# Fitting a minibinder to a PIN domain protein

Oily side chains gain from being buried, while polar groups pay a price for leaving water unless they find new partners. The site on this PIN domain-containing protein from Flavobacteriaceae presents both, with isoleucines beside asparagines and acidic residues, so a binder has to satisfy two kinds of chemistry at once.

Target sequence: MKASDIERLIFSPFHTSKILHYFLSGAKSVNSKCIKTELVYLLLPFIYNNPIQSKLKNLNTNSKFNAFIVNTDFDIFISSLNQRINDYRKTTNTAIIILANEIDLDINEFLIPNTEIHYKEEKDNYLKPIYKAAYNLGVILGKEQYLSVFKKLRITEI

Starting binder: MTAEEFKKELTELLEKYAEEFAKIGPKNMEQALRVAAYLMVKDFPGDEEEAQKIFDEAMKRIKKRL

Predicted complex (target, then binder):
Amino acid sequence: MKASDIERLIFSPFHTSKILHYFLSGAKSVNSKCIKTELVYLLLPFIYNNPIQSKLKNLNTNSKFNAFIVNTDFDIFISSLNQRINDYRKTTNTAIIILANEIDLDINEFLIPNTEIHYKEEKDNYLKPIYKAAYNLGVILGKEQYLSVFKKLRITEI
Amino acid sequence: MTAEEFKKELTELLEKYAEEFAKIGPKNMEQALRVAAYLMVKDFPGDEEEAQKIFDEAMKRIKKRL
């Protein structure tokens, strides 16, 4: 599969909606309130960064966000993060809206799916690592208080 | 942007999603359109009371259409 084919797949509204569903499933597996809605906008900036995606797909379930940041060179990533959150905002919103058509989805302060999925069932050798990375990001962010995450990532506004 | 410009963009967005969901299968269209309105209204630059009024008006129009 060529790099250009990957970019088309990655930005497909249905593909991003699926990535979102794995992310929310990961967060809900460790937190009954799932995740603060503002944190959802971190998903695509993290997943579409190849070095970060690679580290996420190799995480274990015991990893914590602070340890993940310390073991990753985040300086360059953080310097552009606010801009990339804004760049992906429409894509993220579209993913949420499409997912809301497919499953019952509670949205207010928190974004909570009624149905959870797991990447273990995915057979595609290209998609499964991406879904695993999204799920694992959900797990590590689901363990955190959102203000702590914003402070560590130097997020000024979402 | 003005409240009127915002309402126009919101209406256009909801109509676009309604059309797309009609094509692919409107499993939870009312919920999806409510979520779309919720997400867009959070970006409204005016005060919270005006934002709530805009959201409520959008919900009434969605419900009448469905």

The structures and binding changes here all come from computer modelling, not from experiments. The binder has 66 residues and three helices. Residues numbered above 66 are the target's, and lower ones are the binder's unless stated otherwise. Each mutant is built on and compared with the working design, the best so far.

## 1. What do Tyr17 to Lys and Asn28 to Asp do?

The pair is predicted to be severely damaging, with no reliable binding pose. Tyr17, in helix 1, normally hydrogen-bonds to target Thr94 and rests on Ile97, while Asn28, in the following loop, hydrogen-bonds to Asn101. Losing the ring could be costly, as could placing a charge near the target's acidic residues.

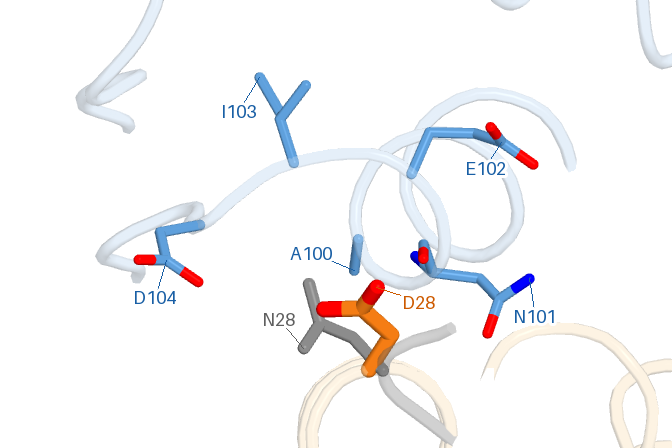
Asn28 to Asp, overlaid on the earlier pose near target Asn101 and Asp104, with the old side chain gray, the new one orange and target residues blue. Dashes in these pictures mark polar contacts in a single prediction; the text follows the consensus of the predictions, so the two can differ.

## 2. How do Phe21 to Val and Ala32 to Arg fare?

This mutant is predicted to bind far worse and finds no dependable pose. Phe21 in helix 1 covers target Ile97, Ile98 and Asn101, and Ala32 in helix 2 sits against Ala100 and Asn101. Valine probably fills too little space and arginine too much.

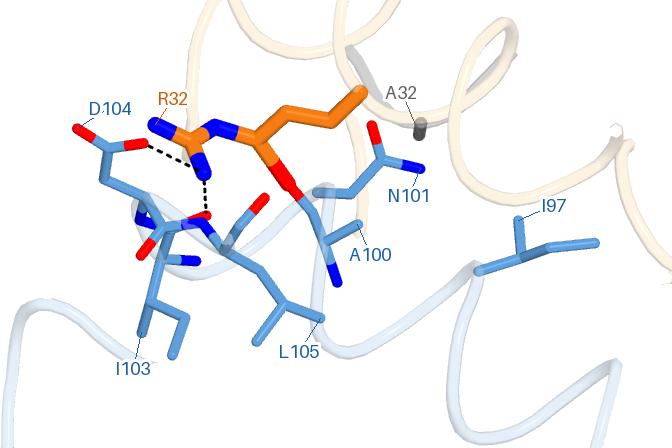
Ala32 to Arg near target Ile97, Ala100 and Asn101.

## 3. What about Ile24 to Val with Asp43 to Val?

The result is a poorer predicted binder. Position 24, in helix 1, leaves target Phe14 and merely grazes Asn101. Position 43, in helix 2, trades a faint contact with Arg89 for packing against target Tyr41 and Ile158. The binder shifts, and new contacts along helix 1 apparently fail to repay the loss of Tyr17's contacts and Gly25's hydrogen bond to Asn101.

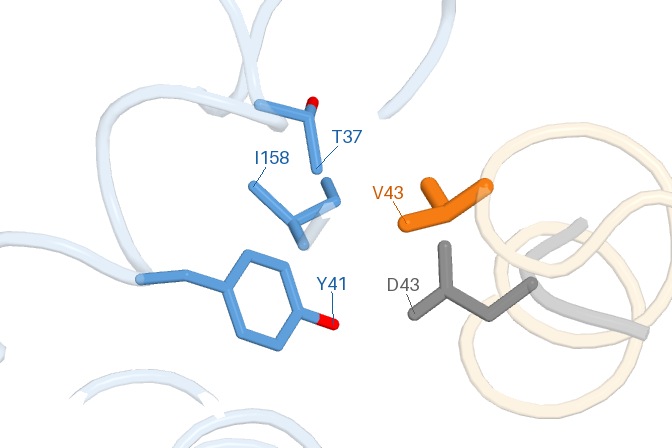
Asp43 to Val near target Thr37, Tyr41 and Ile158, with the old binder overlaid on the new pose.

## 4. What follows from Tyr17 to Trp and Ile24 to Leu?

Both together are predicted to be tolerated, without a clear gain, so the working design stays. Tryptophan gives up the hydrogen bond to target Thr94 but spreads over Thr94, Ile97 and Ile98, and leucine still meets target Phe14. The broader ring may compensate for the missing bond.

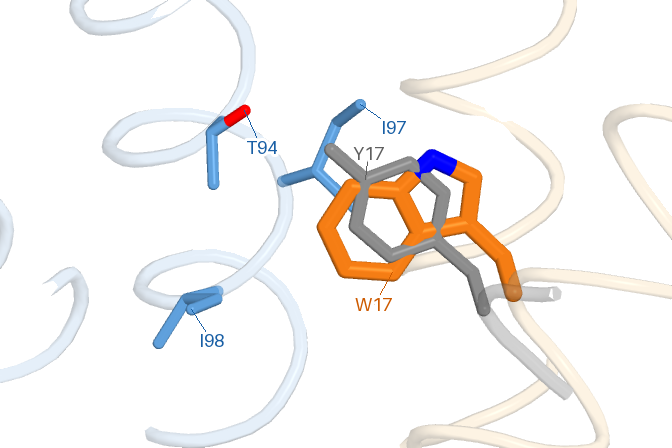
Tyr17 to Trp beside target Thr94, Ile97 and Ile98.

## 5. How does the loop respond to Lys27 to Val and Asn28 to Phe?

These mutations are predicted to destabilize the complex greatly, leaving no trustworthy pose. Lys27 normally forms a salt bridge with target Glu102, and both loop residues hydrogen-bond to Asn101 through their backbones. Valine cannot pair with a charge, and both replacements may distort the turn.

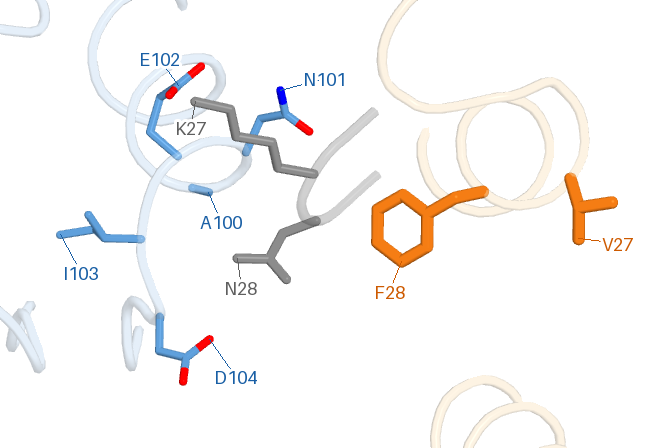
Lys27 to Val and Asn28 to Phe, overlaid on the earlier pose near target Asn101 and Glu102.

## 6. And to Lys27 to Arg with Asn28 to Val?

Predicted binding is again far worse, with no credible pose. Arginine keeps the charge that pairs with target Glu102, so suspicion falls on valine. Asparagine readily adopts backbone angles that branched valine resists, which could matter for the bonds to Asn101, though neither mutation is tested alone.

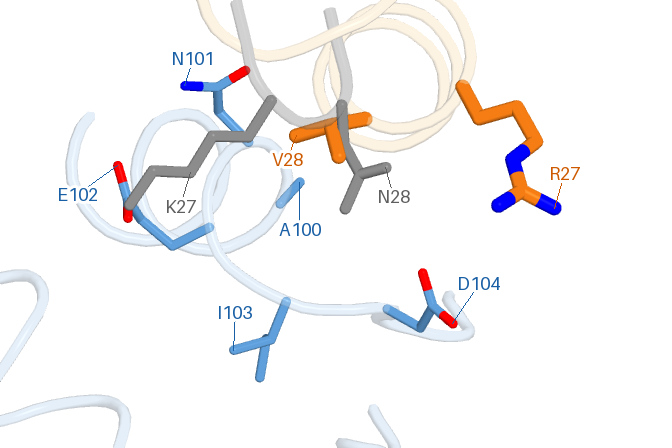
Lys27 to Arg and Asn28 to Val, overlaid on the earlier pose near target Asn101 and Glu102.

## 7. What comes of Ile24 to Arg and Met40 to Phe?

This is a better predicted binder and becomes the working design. Arginine lies against target Phe14, as isoleucine did, while position 40 in helix 2 has no lasting target contact either way. Arginine can pair favorably with an aromatic ring, but the gain could equally come from Phe40.

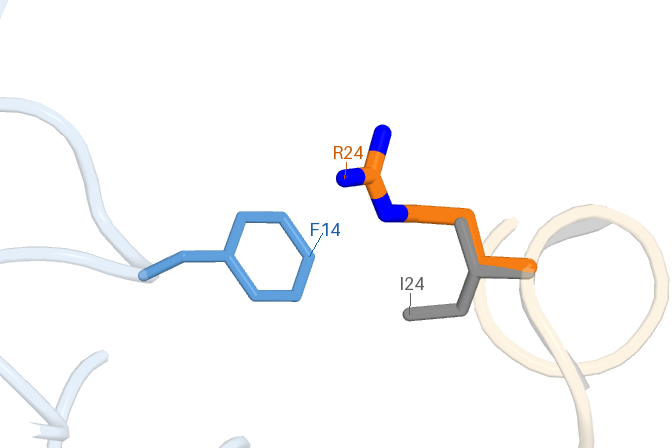
Ile24 to Arg beside target Phe14.

## 8. What happens with Gly25 to Leu and Lys27 to His?

The pair is predicted to be very damaging. Both loop positions lose their backbone hydrogen bonds to target Asn101, and histidine also loses lysine's contacts with Glu102. Glycine's flexibility may be needed to shape this turn. New salt bridges from Lys42 to target Glu38 and from Asp43 to Arg89 do not make up the difference.

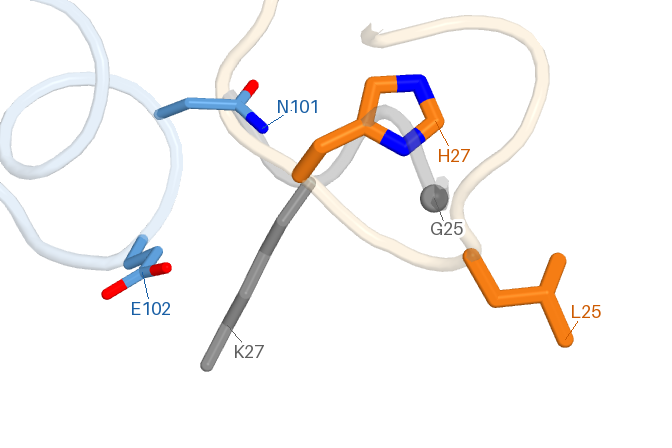
Gly25 to Leu and Lys27 to His near target Asn101 and Glu102.

## 9. Do Ala22 to Leu and Arg65 to Met make a difference?

They are predicted to be advantageous, and both join the working design. Neither position, in helices 1 and 3 respectively, contacts the target steadily before or after. The interface offers no explanation, though an effect on the binder's own fold is possible.

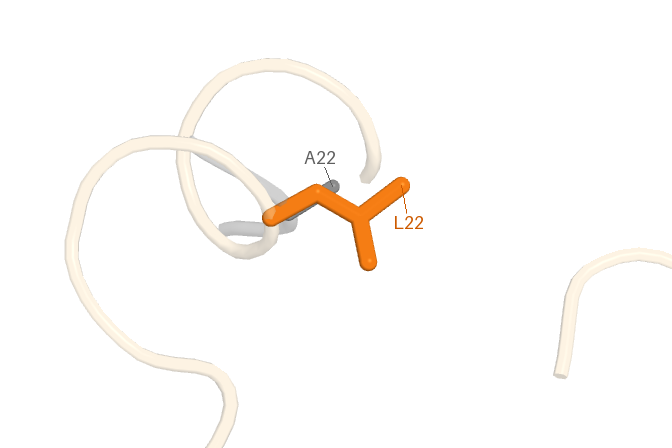
Ala22 to Leu, with no target residue close enough to draw.

## 10. What is the effect of Arg34 to Glu and Lys60 to Ala?

Predicted binding is essentially unchanged, and the mutations are not kept. These positions in helices 2 and 3 make no sustained target contact, which probably explains why even a charge reversal is tolerated.

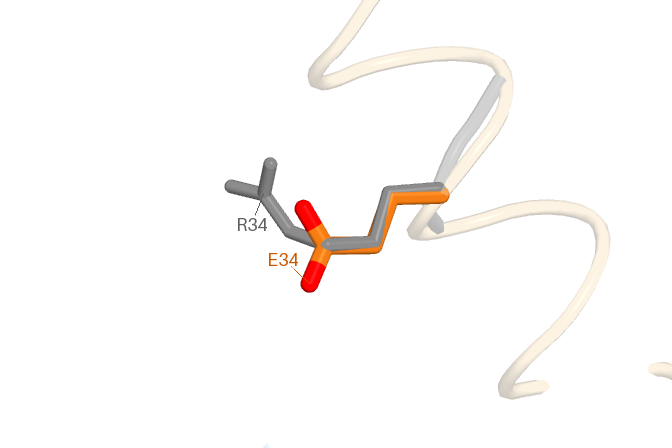
Arg34 to Glu, with no target residue within drawing range.

## 11. Where do Phe21 to Tyr and Val35 to Ala lead?

They give a much poorer predicted binder. The ring at 21 leaves target Ile97 and Asn101 for target Pro13, Phe14 and Thr94, keeping only Ile98. In helix 2, alanine retains Ile107 but loses valine's contacts with Ile97 and Ala100. Gly25 and Lys27 also release Asn101, suggesting that altered packing, from either mutation, unsettles the loop.

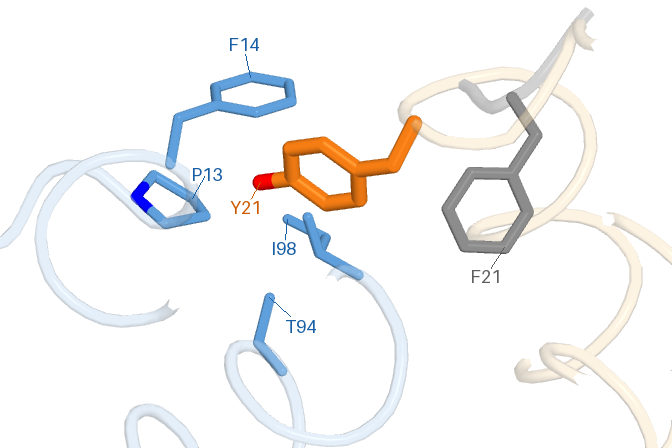
Phe21 to Tyr near target Pro13, Phe14, Thr94 and Ile98, with the old binder overlaid on the new pose.

## 12. How do Tyr17 to Thr and Pro26 to Gln compare?

This mutant is predicted to bind worse. Threonine loses target Thr94 and hardly reaches Ile97, so a hydroxyl seems no substitute for a large ring. Loop position 26 only brushes Asn101 in either form, although Asn28 loses a hydrogen bond it has been making to Asp104.

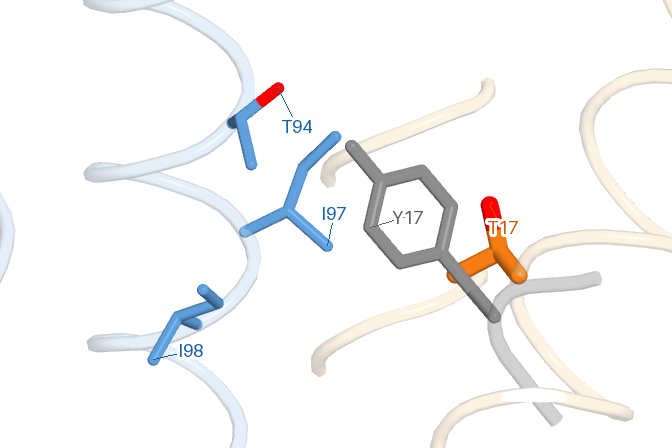
Tyr17 to Thr near target Thr94, Ile97 and Ile98.

## 13. Do Lys8 to Gln and Lys53 to Arg matter?

They are predicted to be tolerated, with about the same binding, and the working design stands. Both swaps keep a polar side chain, in helices 1 and 3, and neither position engages the target consistently.

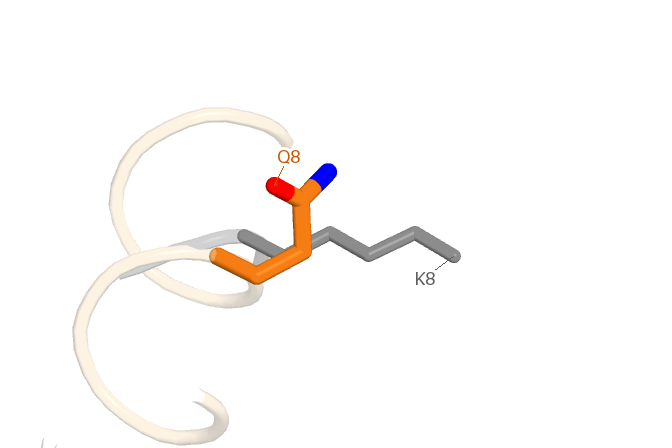
Lys8 to Gln, with no target residue near enough to show.

## 14. What do Tyr17 to Asp and Gln31 to Glu bring?

The complex is predicted to be strongly destabilized, and no convincing pose emerges. Gln31, in helix 2, normally hydrogen-bonds to the backbone of target Ala100, Ile103 and Leu105. Glutamate has a similar shape but cannot donate hydrogen bonds to backbone carbonyls. Aspartate also replaces the ring on Ile97 with a charge, so either mutation could be responsible.

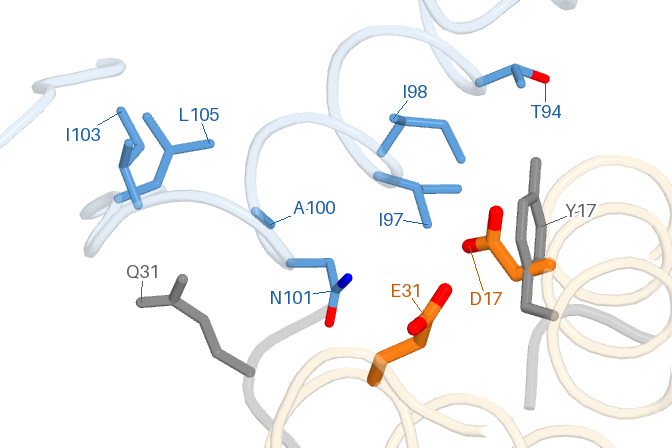
Tyr17 to Asp and Gln31 to Glu, overlaid on the earlier pose near target Thr94, Ile97, Ala100, Ile103 and Leu105.

## 15. What about Phe21 to Gln with Asn28 to Tyr?

The mutant is predicted to bind far worse. Glutamine keeps target Asn101 but loses Ile97 and Ile98. Tyrosine lies along Asn101 through Asp104 without any of asparagine's hydrogen bonds, and Tyr17, Gly25 and Lys27 lose bonds too. Broader contact at 28 apparently cannot offset these losses.

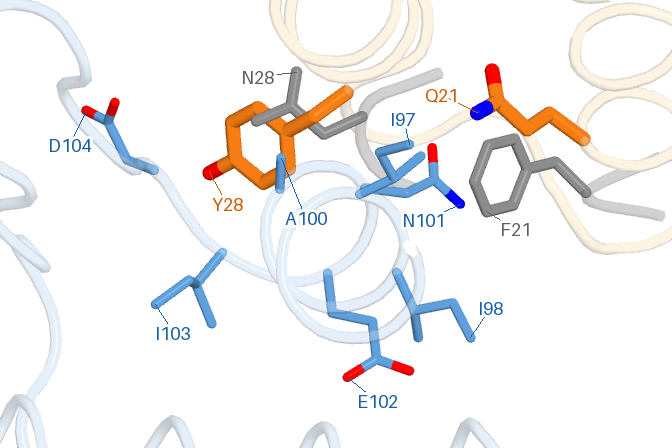
Phe21 to Gln and Asn28 to Tyr near target Ile97, Ile98, Asn101 and Asp104.

## 16. How does Phe21 to Val fare with Ala32 to Thr?

The combination is predicted to be damaging. Valine touches only target Asn101, leaving both isoleucines. Threonine gains Ile97 and a hydrogen bond to Asn101's backbone, but Asn28 and Met29 each lose a backbone bond to that residue. Even modest bulk at 32 may displace the loop, though Val21 could share the blame.

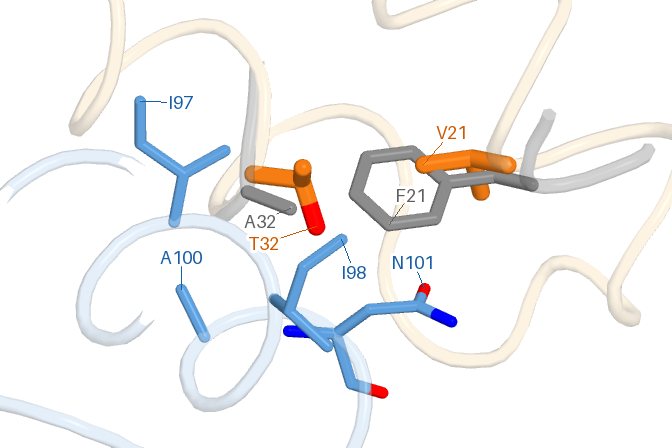
Phe21 to Val and Ala32 to Thr near target Ile97, Ile98, Ala100 and Asn101.

## 17. What results from Ala32 to Pro and Leu39 to Asp?

This is a far poorer predicted binder, with no reliable pose. Proline may disrupt helix 2 where it meets target Ala100 and Asn101. Further along that helix, aspartate puts a charge where leucine nestles against Asn93, Ile96 and Ile107, a largely oily setting.

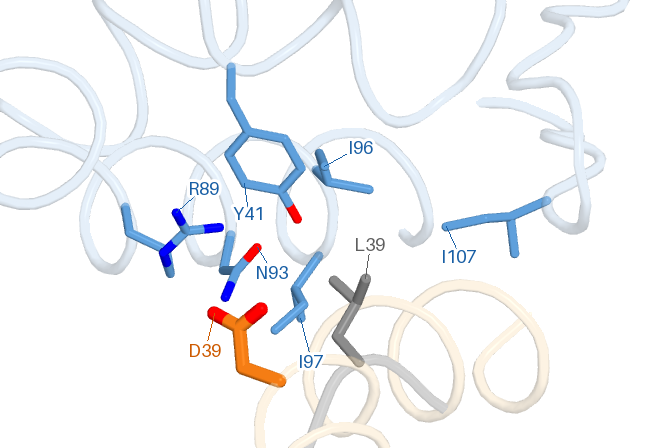
Leu39 to Asp, overlaid on the earlier pose near target Asn93, Ile96, Ile97 and Ile107.

## What the target wants

The best design is mutant 9, which carries Ala22 to Leu, Ile24 to Arg, Met40 to Phe and Arg65 to Met. It is predicted to bind better than the start, with a confidently modelled interface.

Final binder: MTAEEFKKELTELLEKYAEEFLKRGPKNMEQALRVAAYLFVKDFPGDEEEAQKIFDEAMKRIKKML

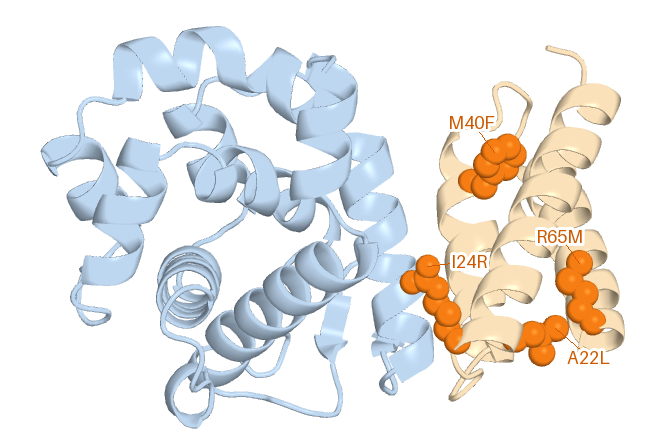
The final complex, with the target pale blue, the binder pale orange and the mutated side chains as orange spheres.

Because mutations come in pairs, preferences at single positions are inferences. The predictions favor a large aromatic at 17 and phenylalanine at 21 over target Ile97 and Ile98. Val35, Ala36, Tyr38 and Leu39 extend the hydrophobic cover across Ile96, Ile97 and Ile107, with a small alanine at 32. Arginine suits position 24 beside target Phe14, though isoleucine and leucine also fit.

On the polar side, the predictions favor keeping Gly25, Lys27, Asn28 and Met29, whose backbones hydrogen-bond to target Asn101. Lys27 also pairs with Glu102, and Gln31 bonds to the neighboring target backbone. They disfavor rebuilding this loop, shrinking the hydrophobic side chains, enlarging position 32, and placing charges at 17, 28, 31 or 39.